Tuning a minibinder against a peptidase M15A domain

The starting design was a 66-residue minibinder modelled against a Peptidase M15A C-terminal domain-containing protein.

Target sequence: MSQDPRAIQLTTNFKLSEFLHGDDAIPAPWILDNIYRLANRLQVIRDLLGKPIIINSGYRSKAHNLAVGGASHSQHLNGMAADIVVSGMPAKAVQEFLRHWSGGMGCYQHYTHLDIRPTPVRWS

Starting binder: MESDFFKPMPGNKLLVEGKDGKYKALTKKDVLKKIKKLSKGKPSPRELMFITYYEYLFKILEKMEQ

Most of the interface came from the binder's second helix. Its M49 sat in a hydrophobic patch formed by target I8, L10, L16, L32 and Y36, its F50, Y53 and Y54 gathered around target P29, and its R46 formed a salt bridge with target D33. From the binder's N-terminal loop, F5 lay against target P27, A28, I31 and Y59, while D4 hydrogen-bonded to the backbone of target K62.

Every structure and outcome here reflects a computed view of the interface, with nothing measured at the bench. Each mutant was built on and compared with the best design so far, the incumbent. Swaps always refer to binder positions.

1. For P45Y/Y53S, predicted affinity declined. Binder P45 had only grazed the target, whereas Y53 had covered target I26 through P29. Serine is too small to replace that ring, a plausible cost, but the mutant could not be placed reliably and either swap could have been responsible.

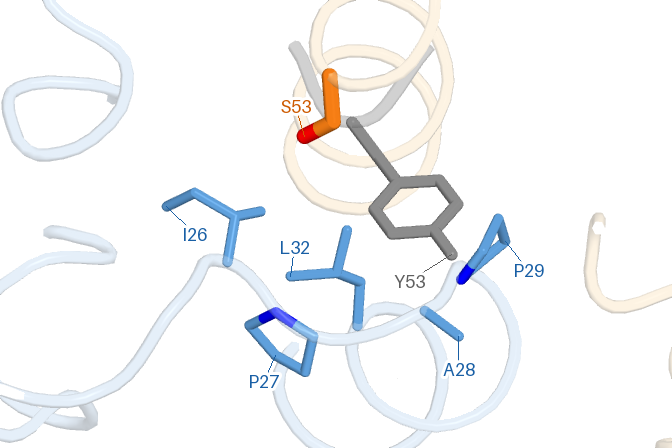
Y53S laid onto the earlier design's pose near target I26 through P29, with the old side chain gray, the new one orange and target residues blue. These views use one predicted model apiece and draw its polar contacts as dashes; only those that persist from model to model count as bonds in the text.

2. The computed call for M49L was that binding stayed flat. Leucine kept most of the hydrophobic patch but lost target L16, while small gains and losses appeared elsewhere along the helix. It seemed an adequate substitute, and the incumbent stayed.

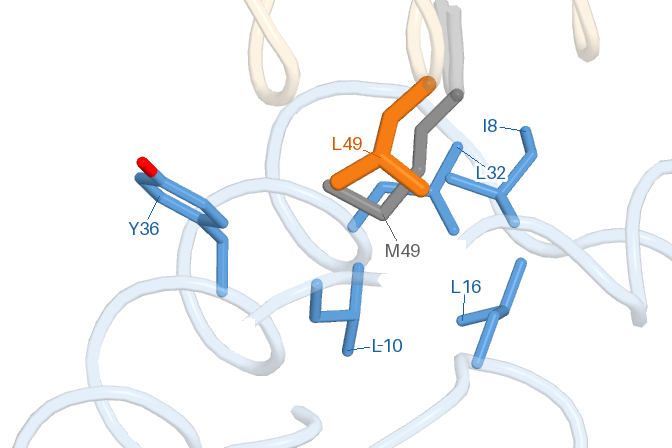
M49L among target I8, L10, L16, L32 and Y36.

3. Under F50Y, the modelled interface became neither stronger nor weaker. Tyrosine added a hydrogen bond to target D33 but gave up target L32, and binder Y54 lost contact with target P29. The changes may have cancelled, and the swap was dropped.

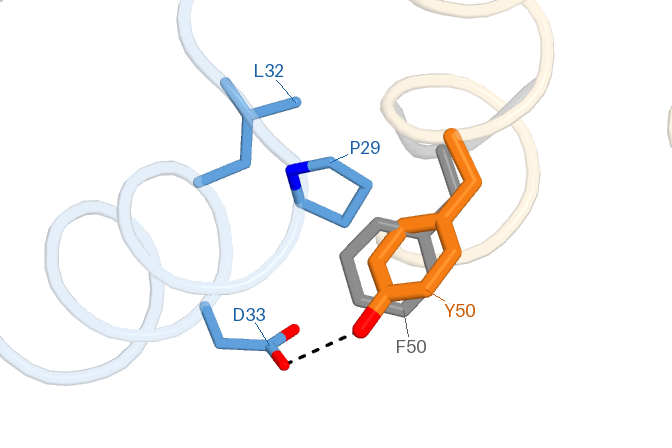
F50Y beside target P29, L32 and D33.

4. For F50H, binding was expected to be stronger than the incumbent's. Histidine stayed against target P29 and traded packing with target L32 and D33 for a hydrogen bond to D33. Tyrosine had bonded there too, so the bond alone was no explanation; perhaps the smaller polar ring fitted better beside the carboxylate. H50 was carried forward.

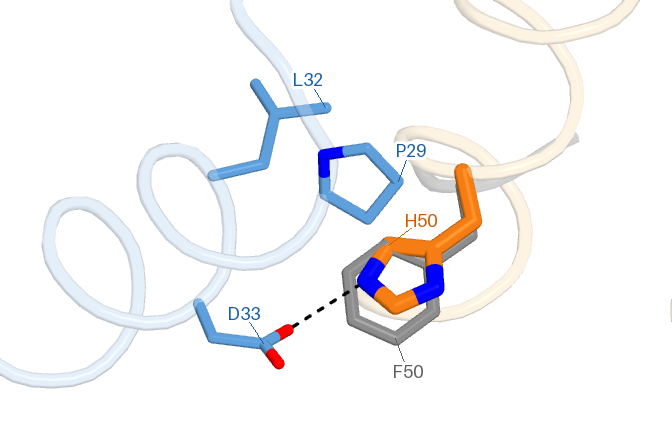
F50H with target P29, L32 and D33.

5. M49F/H50I was predicted to underperform the incumbent by a wide margin. No dependable bound arrangement emerged. A rigid phenyl ring may have crowded the patch that flexible methionine had occupied, and isoleucine could not replace histidine's bond to target D33, but the two effects were not separated.

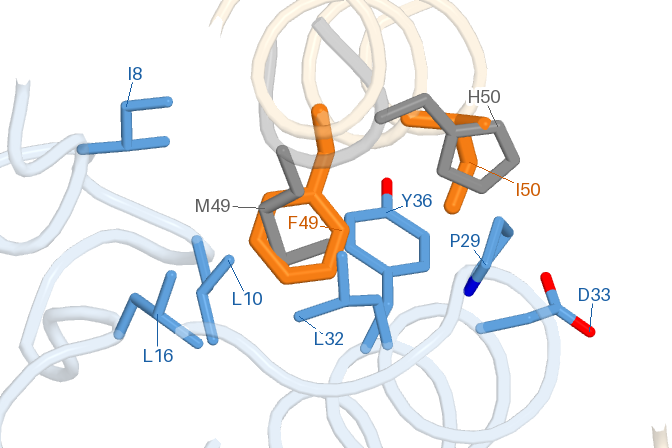
M49F/H50I near target I8, L10, L16, P29, L32, D33 and Y36.

6. With F5N/H50F, the target was predicted to be held more weakly. Binder N5 still reached target P27 and A28 but lost I31 and Y59, while F50 gave up the hydrogen bond to target D33. Because this also undid an earlier gain, the cost of shrinking position 5 remained uncertain.

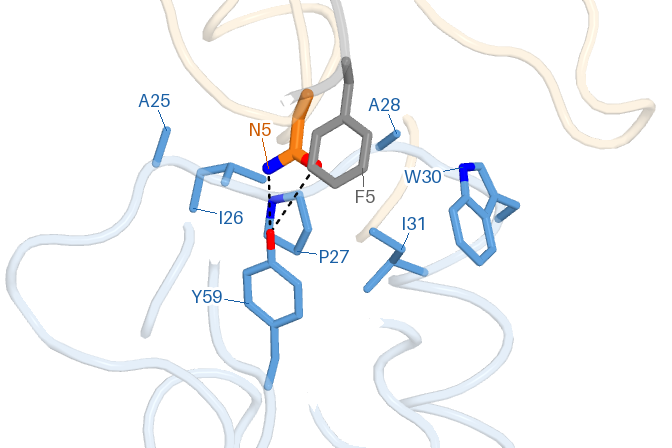
F5N near target P27, A28, I31 and Y59.

7. For F5Y/E55I, computed affinity held steady. Binder Y5 kept phenylalanine's contacts and added a hydrogen bond to the backbone of target L77, while I55 lost glutamate's contact with target M1. The swaps may have offset each other or both mattered little, and neither was kept.

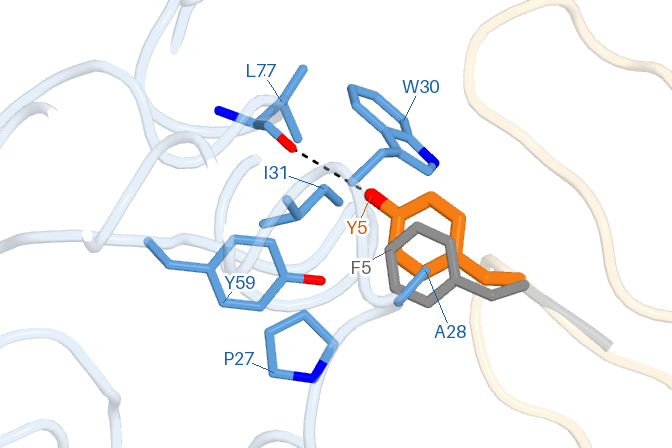
F5Y among target P27, A28, I31, Y59 and L77.

8. The prediction for M49V was that binding went sharply down. Methionine had reached across the patch between target I8 and Y36, whereas the valine mutant had no trustworthy placement. Since leucine had been tolerated, hydrophobicity alone was apparently insufficient. Valine is shorter and branches next to the backbone, which probably left the patch underfilled and suited the helix less well.

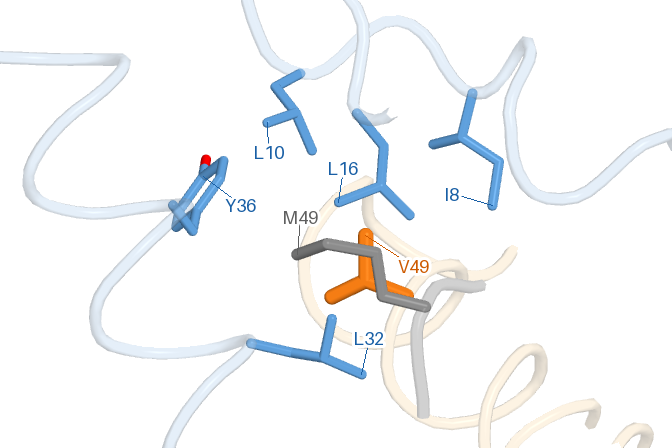
M49V with target I8, L10, L16, L32 and Y36.

9. Under D4N, the predicted interface became weaker. Aspartate had rested against target K62 and bonded to its backbone, but asparagine only skimmed target S61 and K62. The two side chains are close in size, which suggested that the carboxylate mattered, as a hydrogen-bond acceptor or as a negative charge near lysine.

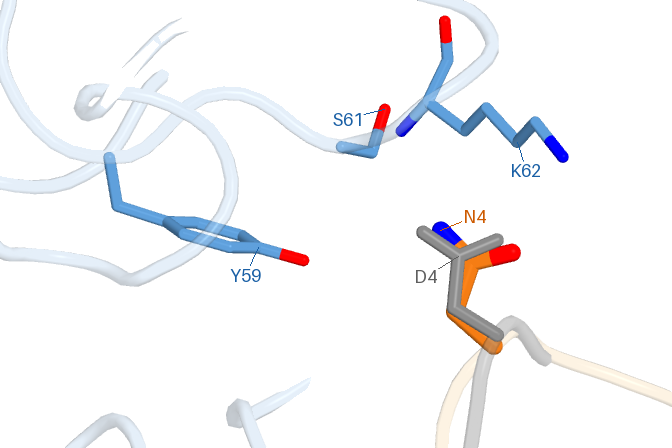
D4N beside target Y59, S61 and K62.

10. For G18Q/Y53F, expected binding was stronger than the incumbent's. Binder Q18, like the glycine before it, hardly met target W30, and F53 covered target I26 through P29 just as tyrosine had. Elsewhere, binder P45 gained contact with target Y36, and binder H50 bonded to the backbone of target P29. Removing a hydroxyl may have suited this largely nonpolar stretch, though neither swap was tested alone. Both were kept.

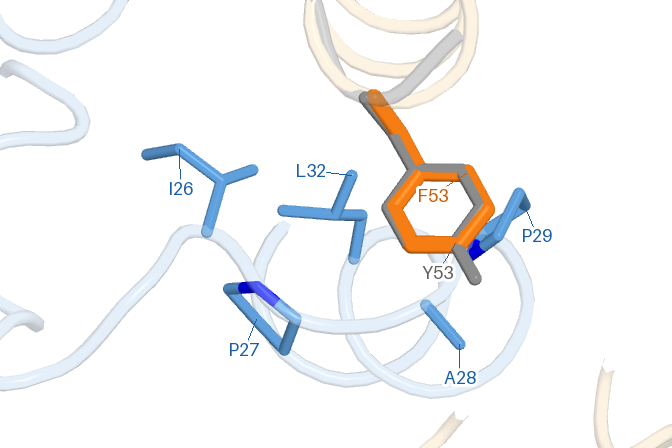
Y53F against target I26, P27, A28 and P29.

11. P45I/M49L outperformed the incumbent in the predictions. Binder I45 kept proline's contact with target Y36, and L49 covered methionine's whole patch, this time including target L16. Binder F5 and E17 also gained target W30, and binder Y56 gained target I26, although binder H50 lost its new backbone bond and binder R46 left target Y36. M49L had been neutral on an earlier background, hinting at a benefit from replacing proline or from the pairing. Both swaps went forward.

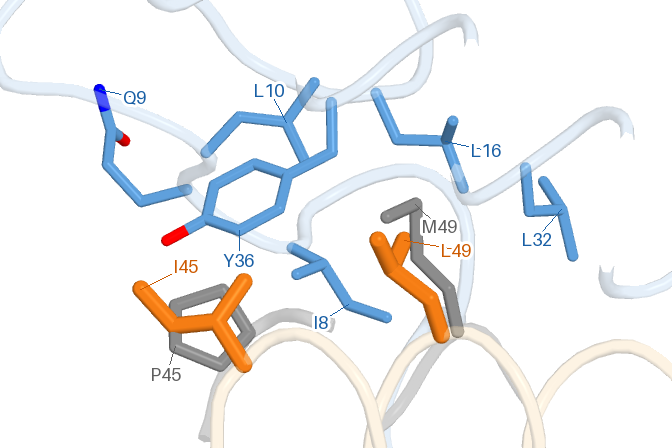
P45I/M49L among target I8, L10, L16, L32 and Y36.

12. With Y56Q, the target was expected to be held more tightly. Tyrosine had leaned on target A25 and I26; glutamine stayed against I26 and hydrogen-bonded to its backbone. A flexible amide satisfying a backbone group plausibly outweighed the contacts lost elsewhere, with target S61 and W30. Q56 joined the incumbent.

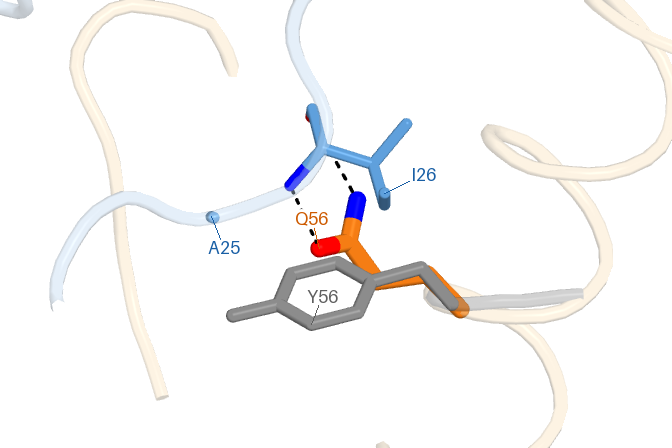
Y56Q beside target A25 and I26.

13. For F5W/E17L, modelled affinity improved. Binder F5 had by then been touching target P27, A28 and I31. Tryptophan kept those, added target W30 and Y59, and hydrogen-bonded to Y59, while binder position 17 remained marginal. The broad indole with its NH donor offered the likelier explanation, but the swaps came together, and both were retained.

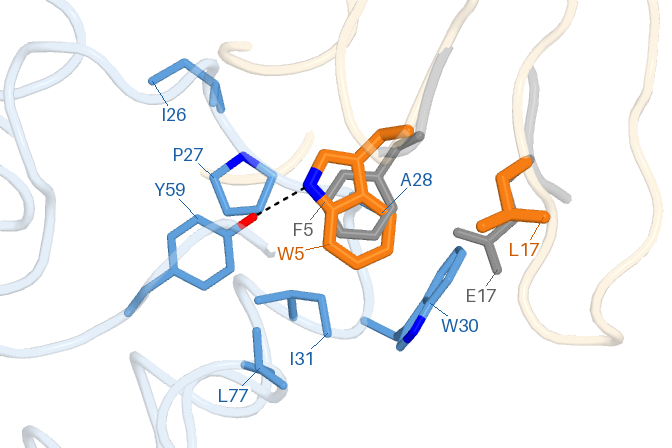
F5W/E17L near target P27, A28, W30, I31 and Y59.

14. The call for L17M/T52M was that predicted binding stayed flat. Binder M17 settled against target W30, and M52 extended threonine's contact with target P5 to L16 and I26. The contacts did not explain why this extra packing earned nothing, and the incumbent stood.

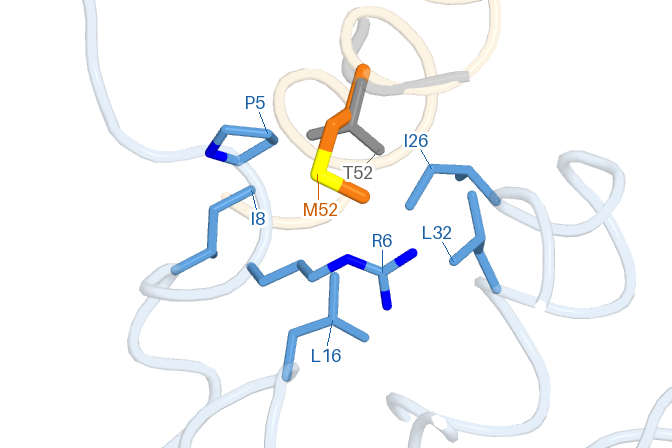
T52M near target P5, L16 and I26.

15. Under L17E/H50I, the computed interface became weaker. Binder E17 made no lasting contact, and I50 stayed on target P29 without the hydrogen bond to target D33. Packing also fell away between binder R46 and target D33, binder Y54 and target P29, and binder W5 and target Y59. Losing histidine was a reasonable suspect, though the return of glutamate could have contributed.

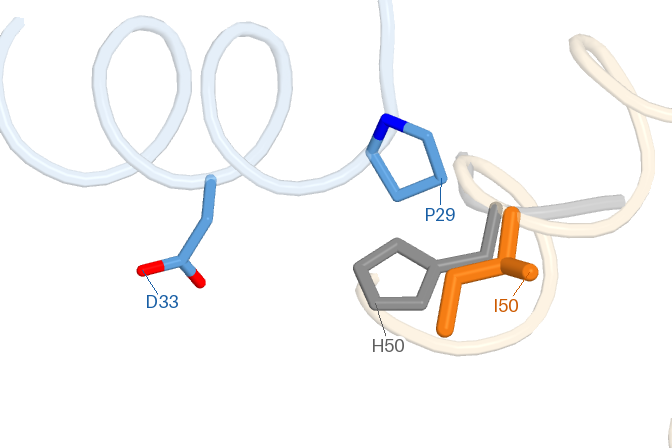
H50I beside target P29 and D33.

16. For S3I/L17Y, binding was expected to be weaker than the incumbent's. Binder I3 lost serine's faint touch on target A25, while Y17 made fuller contact with target W30 than leucine had. These small changes did not account for the decline.

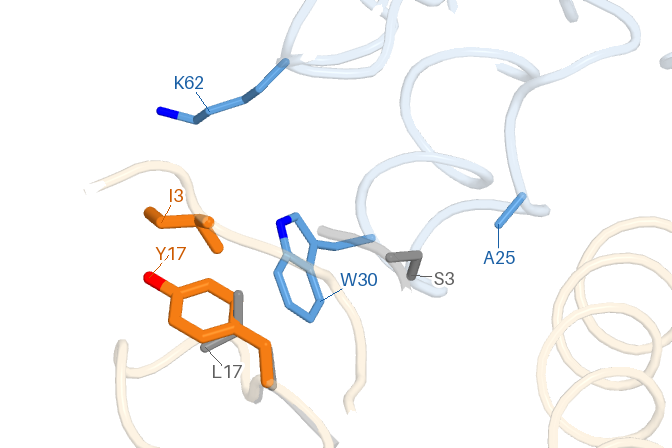
S3I/L17Y with target A25, W30 and K62.

17. L17V was predicted to perform like the incumbent. Valine rested on target W30, which leucine had only brushed. Once again, closer contact from this position brought no evident benefit, and binder L17 stayed.

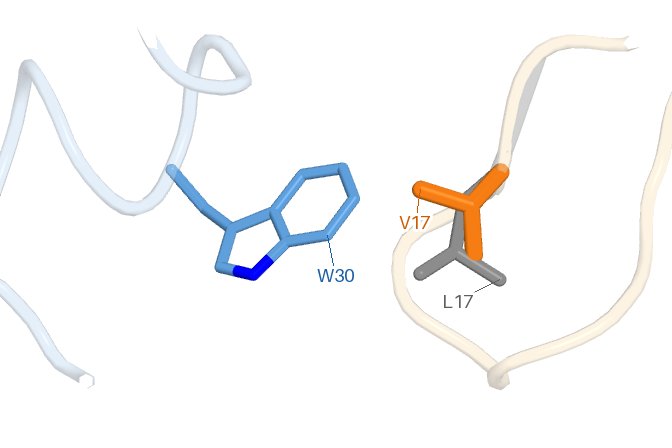
L17V beside target W30.

18. With I45V, the target was predicted to be held about equally tightly. Both side chains lay against target L10 and Y36, so isoleucine's extra carbon appeared dispensable. The incumbent was unchanged.

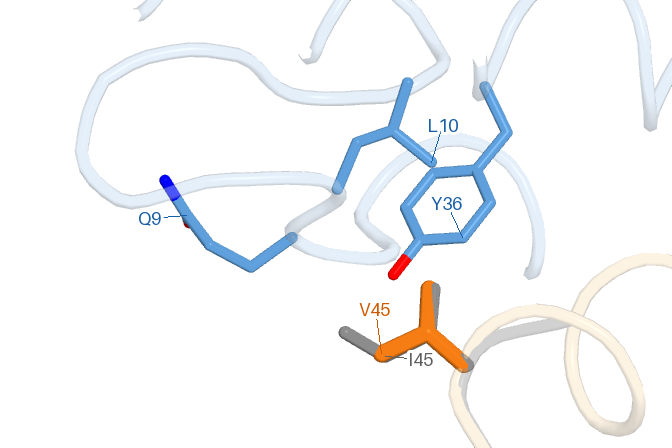
I45V near target Q9, L10 and Y36.

The best design overall was mutant 13, which carried F5W/E17L/G18Q/P45I/M49L/F50H/Y53F/Y56Q relative to the start. Its predicted binding was far better than the starting design's, and its interface was modelled with confidence.

Final binder: MESDWFKPMPGNKLLVLQKDGKYKALTKKDVLKKIKKLSKGKPSIRELLHITFYEQLFKILEKMEQ

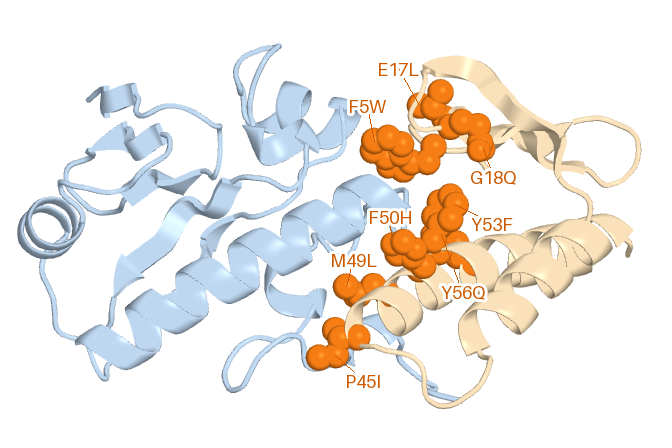
The whole final complex, with the target pale blue, the binder pale orange and side chains that differ from the start as orange spheres.

On the binder's second helix, the predictions favored leucine or methionine at 49 to fill the patch around target L10 and L32, and histidine at 50 to meet target D33 alongside the salt bridge from binder R46. Glutamine at 56 suited the backbone of target I26. Phenylalanine at 53 over target I26 through P29, and isoleucine or valine at 45 against target Y36, also fitted, although the gains at those positions came in paired swaps.

In the binder's loop, the predictions favored aspartate at 4 beside target K62 and a large aromatic at 5, with tryptophan in the best design. They argued against valine at 49 and asparagine at 4 and, less directly, against phenylalanine at 49, isoleucine at 50 and small polar residues at 5 or 53. Extra packing from 17 or 52 showed no benefit. Overall, they favored well-fitted hydrophobic side chains at binder positions 5, 49 and 53, flanked by polar partners for target D33 and the backbones of target I26 and K62.